# A nanobody against cytochrome c oxidase assembly factor 6 homolog

The target is the metazoan cytochrome c oxidase assembly factor 6 homolog: MPAPNANSRQLCYEARDKYYECRDKNPDKTEVCEEFRKMFEKSCLPSWVKHFDRKRVYEEYKKKLNTEGYKLTDE

The starting nanobody, numbered sequentially rather than by an antibody scheme, is: EVQLQASGGGFVQPGGSLRLSCAASGATGNVIGMGWFRQAPGKEREFVSAIDGSGSGTHYYADSVKGRFTISRDNSKNTVYLQMNSLRAEDTATYYCAWFLVDKYGILRSYWGQGTQVTVSS

The predicted pose of the binder on its target:
Amino acid sequence: MPAPNANSRQLCYEARDKYYECRDKNPDKTEVCEEFRKMFEKSCLPSWVKHFDRKRVYEEYKKKLNTEGYKLTDE
Amino acid sequence: EVQLQASGGGFVQPGGSLRLSCAASGATGNVIGMGWFRQAPGKEREFVSAIDGSGSGTHYYADSVKGRFTISRDNSKNTVYLQMNSLRAEDTATYYCAWFLVDKYGILRSYWGQGTQVTVSS
């Protein structure tokens, strides 16, 4: 696999940011961001796509895990 | 679709031990973490323990169980365990396992087991 260079990284980061911006504006409708997702995946190595997805949601995961509970008594 | 099967609950006297298991089927790809929560009747569900899905396996414990409970995992079996020692009456609850994954769109998804009852009583 070729090493990323400044231009290659720039294209990846731009595509990443456009995708996540679309997701921020459309939190309940992933389908409207599908073309941005395709470009993100085309512009970045698969391992970097996985890395950025994990980084984006890690704090949300920690919040669900460590500080918030959900009431289950109505079941 | 991820399905979780929790087991290992039961009746035990104070000071006793139990080992809970939570096996996942269909869980592949981008697991970010796995954990245990518990809920006693009339109370909110509370965090018990979690282990990150990464290679290092960073662990987390609620203060109320630290030193008594140990979380571990067996990746070859897609299973997470909770070893509960020195059990107390206040540990009585339904214990739920949860797996947290990042889906193909980069969205955090949580999956929950049906729960297993732990009752600590004389």

All structures and binding outcomes here are computational predictions, and none has been measured.

1. The variant with tryptophan in place of Leu108, in the binder's CDR3, is predicted to lose much of its affinity. Leucine lies against Val57, Glu60, Tyr61 and Lys64, on one face of a target helix. With tryptophan, no reliable complex emerges, which suggests that the indole is too bulky for this site. The starting design is kept.

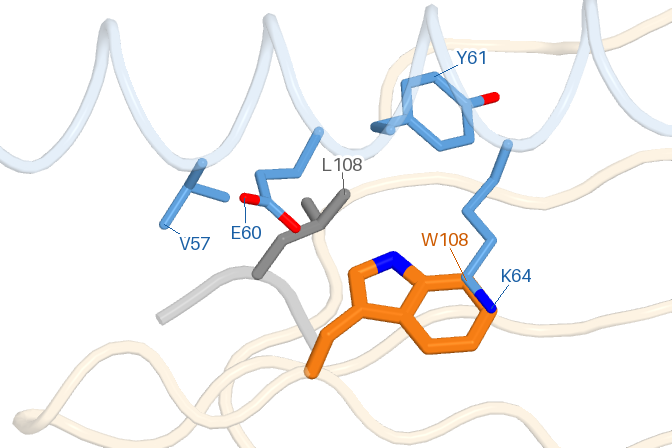
Tryptophan in place of Leu108, with the old side chain gray, the new one orange, and target Val57, Glu60, Tyr61 and Lys64 blue. Dashes in these pictures mark polar contacts in a single prediction; the text follows the consensus of the predictions, so the two can differ.

2. Tyrosine in place of Ala50 in CDR2, with arginine in place of Tyr105 in CDR3, appears to impair modelled binding severely. Ala50 touches target Leu65, while the backbone of Tyr105 hydrogen-bonds to target Tyr19 and Arg23. The variant cannot be placed with confidence and is dropped. Crowding at 50 or repulsion between arginines could be responsible.

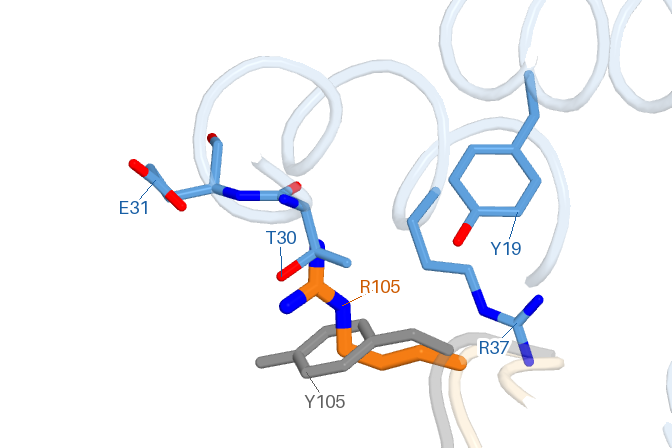
Arginine in place of Tyr105, overlaid on the earlier pose, with target Tyr19, Thr30, Glu31 and Arg37.

3. Consider tryptophan in place of Phe100, in CDR3. It helps predicted binding. Both rings rest on target Tyr61, so no new partner explains the gain, though the broader indole may cover the tyrosine more fully. This variant becomes the best design so far.

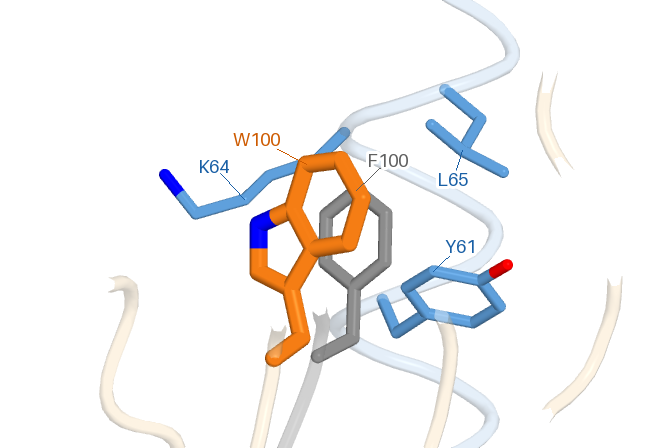
Tryptophan in place of Phe100, with target Tyr61, Lys64 and Leu65.

4. On this prediction, leucine in place of Trp100 would make binding far weaker. The packing against target Tyr61 gives way to an uncertain arrangement of the two chains. Since phenylalanine and tryptophan both support a complex, the position seems to need a flat aromatic surface, which leucine lacks. Trp100 stays.

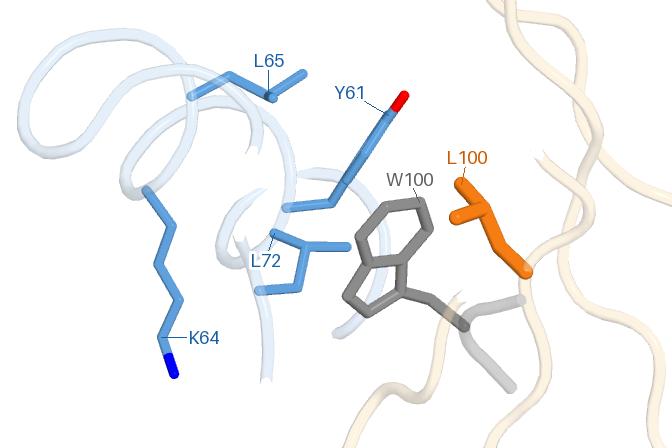
Leucine in place of Trp100, with target Tyr61, Lys64, Leu65 and Leu72.

5. For glutamate in place of Asp52 in CDR2, together with arginine in place of Leu108, the computed consequence is a large loss. Asp52 hydrogen-bonds to target Tyr58 and Tyr61, and Leu108 sits along the same helix. The variant has no dependable binding mode and is discarded. Glutamate may overreach the two tyrosines, or arginine may suit the leucine's partly nonpolar site poorly.

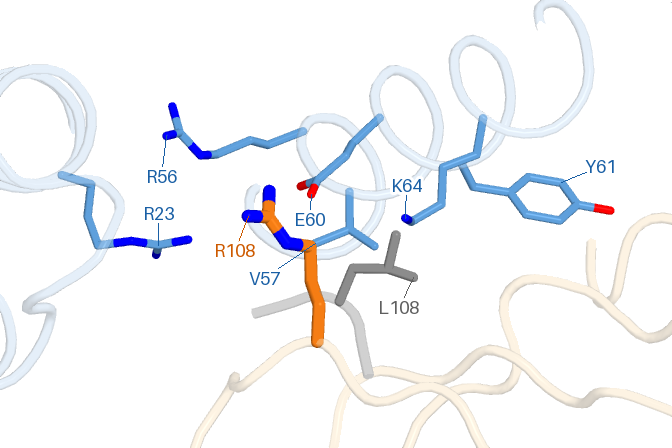
Arginine in place of Leu108, overlaid on the earlier pose, with target residues including Val57, Glu60, Tyr61 and Lys64.

6. The variant with leucine in place of Ile32 in CDR1 and phenylalanine in place of Tyr105 is expected to lose considerable affinity. Ile32 fits against target Arg54, Val57, Tyr58 and Tyr61, whereas leucine retains only Val57 and Tyr58. Phe105 merely grazes target Tyr19, Arg23 and Arg37, to which the Tyr105 backbone hydrogen-bonds in the best design so far. Either loss could matter, and neither substitution is kept.

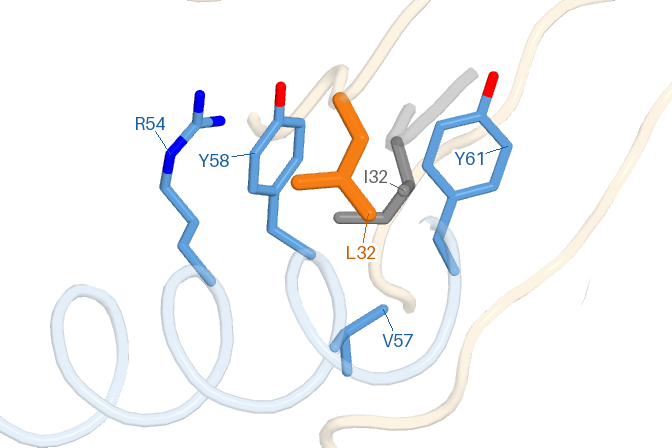
Leucine in place of Ile32, with target Arg54, Val57, Tyr58 and Tyr61.

7. Valine in place of Ile32 appears to weaken predicted binding greatly. Valine still reaches target Val57 and Tyr61 but gives up Arg54 and Tyr58. The nanobody shifts, and its Asn30 and Val31 lose their hydrogen bonds to Arg54. Isoleucine's one extra carbon thus seems to help seat the neighbouring stretch of CDR1, and Ile32 remains.

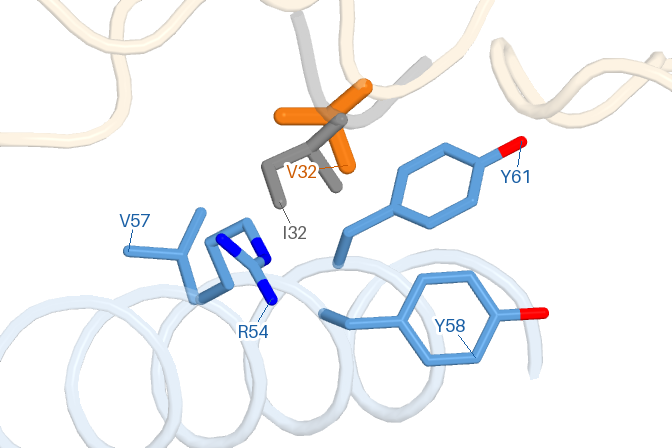
Valine in place of Ile32, with target Arg54, Val57, Tyr58 and Tyr61.

8. As modelled, phenylalanine in place of Tyr105 and aspartate in place of Gly106, both in CDR3, would make binding much weaker. Residue 105 keeps its backbone hydrogen bond to target Arg23 but loses those to Tyr19 and Arg37. Where glycine makes little contact, Asp106 gains a backbone bond to Arg23 but brings its negative charge near target Asp53, probably a repulsive pairing. The binder also moves, loosening CDR1 from target Arg54. The pair is set aside.

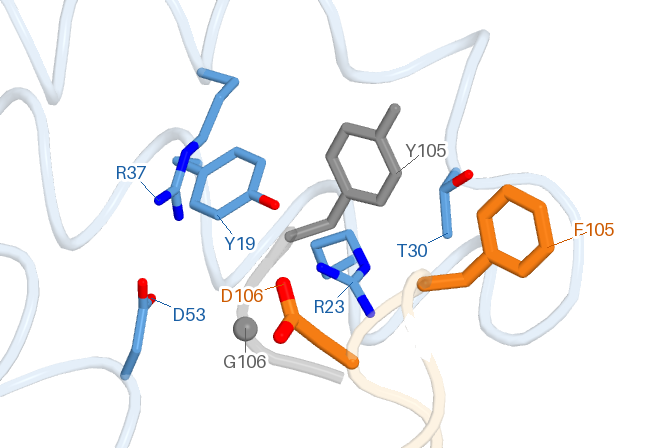
Aspartate in place of Gly106 and phenylalanine in place of Tyr105, with target Tyr19, Arg23, Thr30, Arg37 and Asp53.

9. For tyrosine in place of Val31 in CDR1 and tyrosine in place of Ile107 in CDR3, the computed consequence is a gain. Residue 31 holds target Arg54 through its backbone, as before. Tyr107 preserves isoleucine's packing against target Arg23 and Thr30 and adds a hydrogen bond to Arg23. That bond is a plausible source of the gain, although neither substitution is tested alone. Both are carried forward.

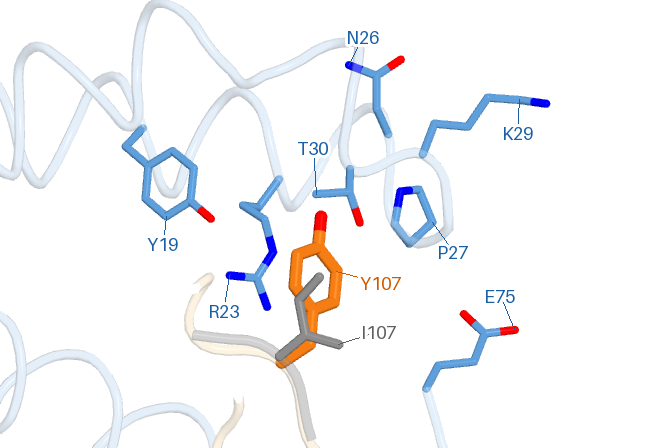
Tyrosine in place of Ile107, with target residues including Tyr19, Arg23, Pro27 and Thr30.

10. The variant with arginine in place of Lys104, in CDR3, is predicted to keep about the affinity of the best design so far. Either residue hydrogen-bonds to target Arg37 through its backbone, which may be why exchanging one long, positive side chain for another matters little. Lys104 is retained.

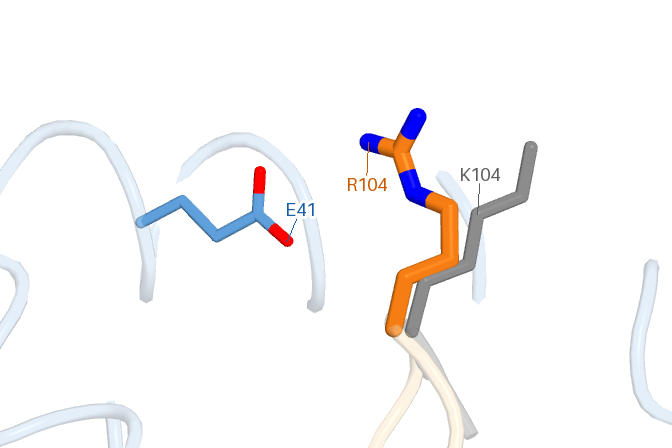
Arginine in place of Lys104, with target Glu41.

11. Asparagine in place of Leu108 appears to impair computed binding sharply. Of leucine's target partners, asparagine keeps Val57 and loses Glu60, Tyr61 and Lys64. A new contact between binder Asn30 and target Lys50 does not compensate. The polar amide is probably a poor replacement for leucine's hydrocarbon surface, and it is not adopted.

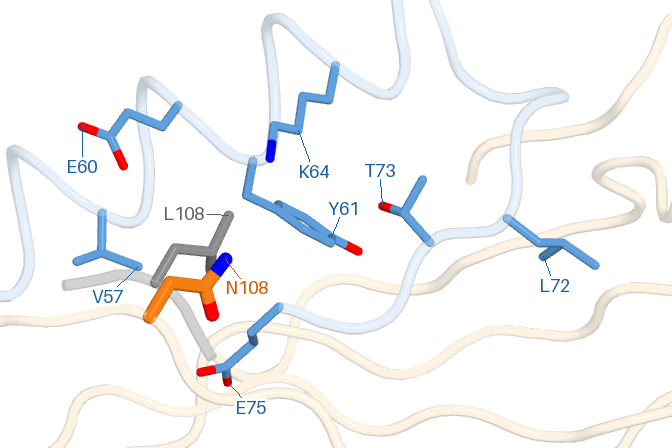
Asparagine in place of Leu108, with target residues including Val57, Glu60, Tyr61 and Lys64.

12. Consider phenylalanine in place of Leu108. It hurts predicted binding badly. Leucine's fit between target Val57 and Lys64 is replaced by no credible arrangement, so Leu108 stays. Taken with the tryptophan variant, this suggests that hydrophobicity is not enough, and that the site prefers a compact aliphatic group to a rigid ring.

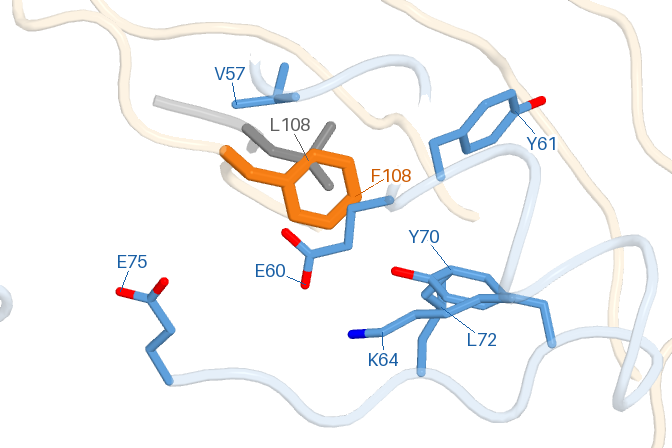
Phenylalanine in place of Leu108, with target residues including Val57, Glu60, Tyr61 and Lys64.

13. On this prediction, arginine in place of Ile32 would make binding far weaker. The variant finds no convincing position on the target and is dropped. A long, charged side chain presumably fits poorly where isoleucine meets target Val57, Tyr58 and Tyr61, and it may also be repelled by target Arg54.

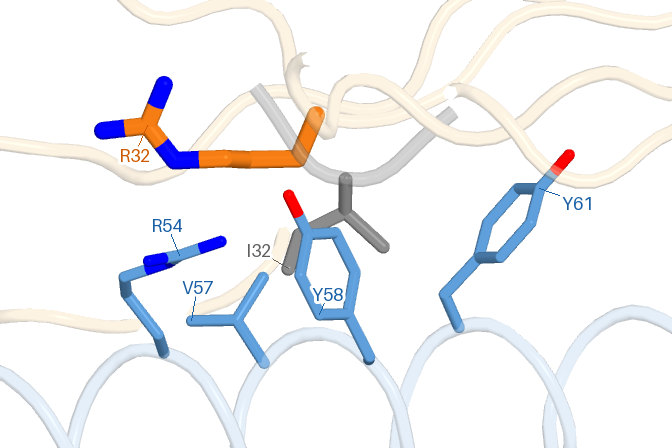
Arginine in place of Ile32, with target Arg54, Val57, Tyr58 and Tyr61.

14. For leucine in place of Gly33, in CDR1, the modelled consequence is a large loss. Glycine only brushes target Tyr61, while leucine presses against both Tyr61 and Tyr70. The binder repositions, making new contacts with target Lys50 and Arg54, but its Phe47, Val102 and Leu108 part from target Leu65, Arg54 and Glu60, respectively. The added bulk seems to lever the nanobody out of a better fit, and Gly33 is kept.

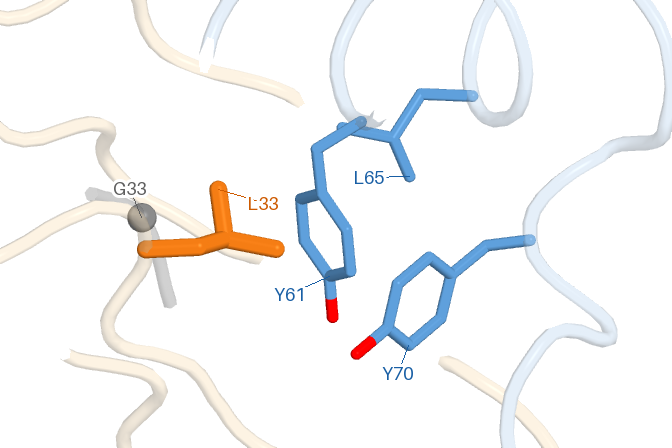
Leucine in place of Gly33, with target Tyr61, Leu65 and Tyr70.

15. The variant with leucine in place of Gly29 in CDR1 and aspartate in place of Gly106 is predicted to lose much of its affinity. Gly29 has no consistent target partner, while the Gly106 backbone now hydrogen-bonds to target Arg23. No trustworthy complex results, and both glycines stay. Suspicion falls on Asp106, shared with variant 8, but it is never tried alone, and either glycine may be needed for loop shape.

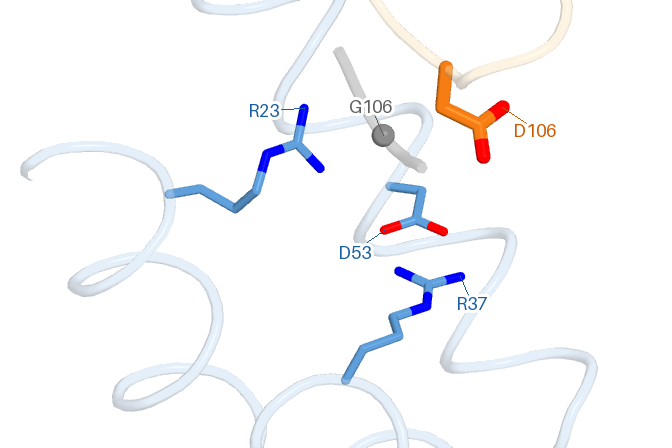
Aspartate in place of Gly106, with target Arg23, Arg37 and Asp53.

16. Threonine in place of Tyr31, with leucine in place of Tyr105, appears to improve predicted binding. The backbone hydrogen bonds persist, from residue 31 to target Arg54 and from residue 105 to target Tyr19, Arg23 and Arg37. Leu105 also nestles against Arg37, perhaps along the hydrocarbon part of its side chain. This may explain the gain, though Thr31 could contribute. Both substitutions are adopted.

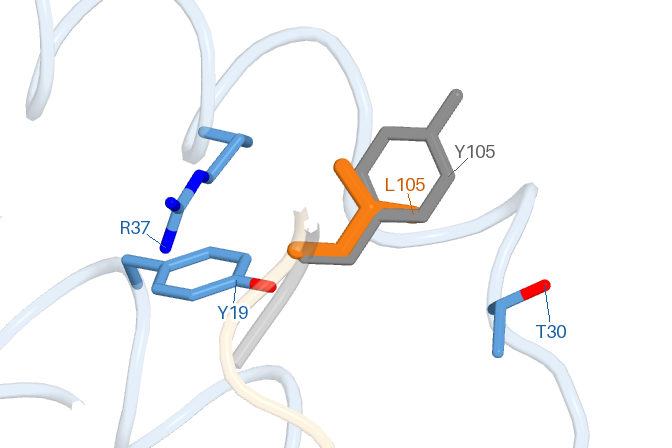
Leucine in place of Tyr105, with target Tyr19, Thr30 and Arg37.

The best design overall is variant 16: EVQLQASGGGFVQPGGSLRLSCAASGATGNTIGMGWFRQAPGKEREFVSAIDGSGSGTHYYADSVKGRFTISRDNSKNTVYLQMNSLRAEDTATYYCAWWLVDKLGYLRSYWGQGTQVTVSS

It differs from the start by Thr31, Trp100, Leu105 and Tyr107. It is predicted to bind far better, although confidence in its modelled interface is moderate.

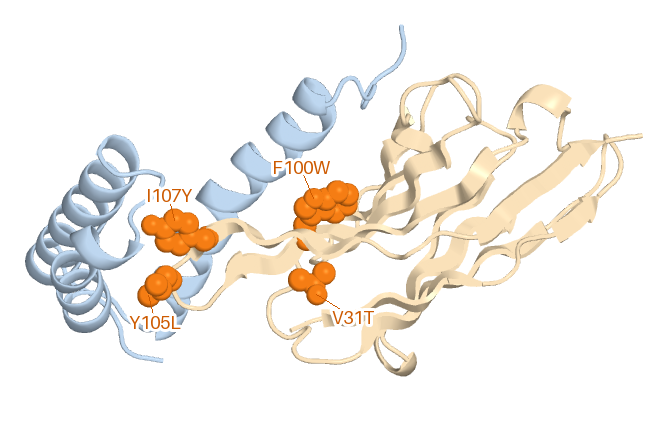
The whole final complex, with the target pale blue, the binder pale orange and the side chains that differ from the start as orange spheres.

The predictions favor a binder closely fitted to the helical target surface from Asp53 to Leu65. Binder positions 32 and 108 call for aliphatic side chains of particular shape, isoleucine and leucine respectively, and every variant that replaces either fares far worse. Position 100 favors an aromatic ring against target Tyr61, with tryptophan ahead of phenylalanine. Binder Val102 adds packing, while Asn30, Asp52 and Tyr60 supply hydrogen bonds among target Arg54, Tyr58 and Tyr61, though their individual contributions are untested.

A second target patch, around Tyr19, Arg23 and Arg37, is held mostly by the backbone of binder residues 104 to 106. The favored design places leucine at 105 and a hydrogen-bonding tyrosine at 107, each introduced alongside a substitution at 31. Positions 31 and 104, which bind through their backbones, tolerate different side chains. The predictions argue against rings or polar groups at 108, shortening or charging residue 32, leucine at 100, bulk at Gly33 and, less certainly, a negative charge at 106 beside target Asp53.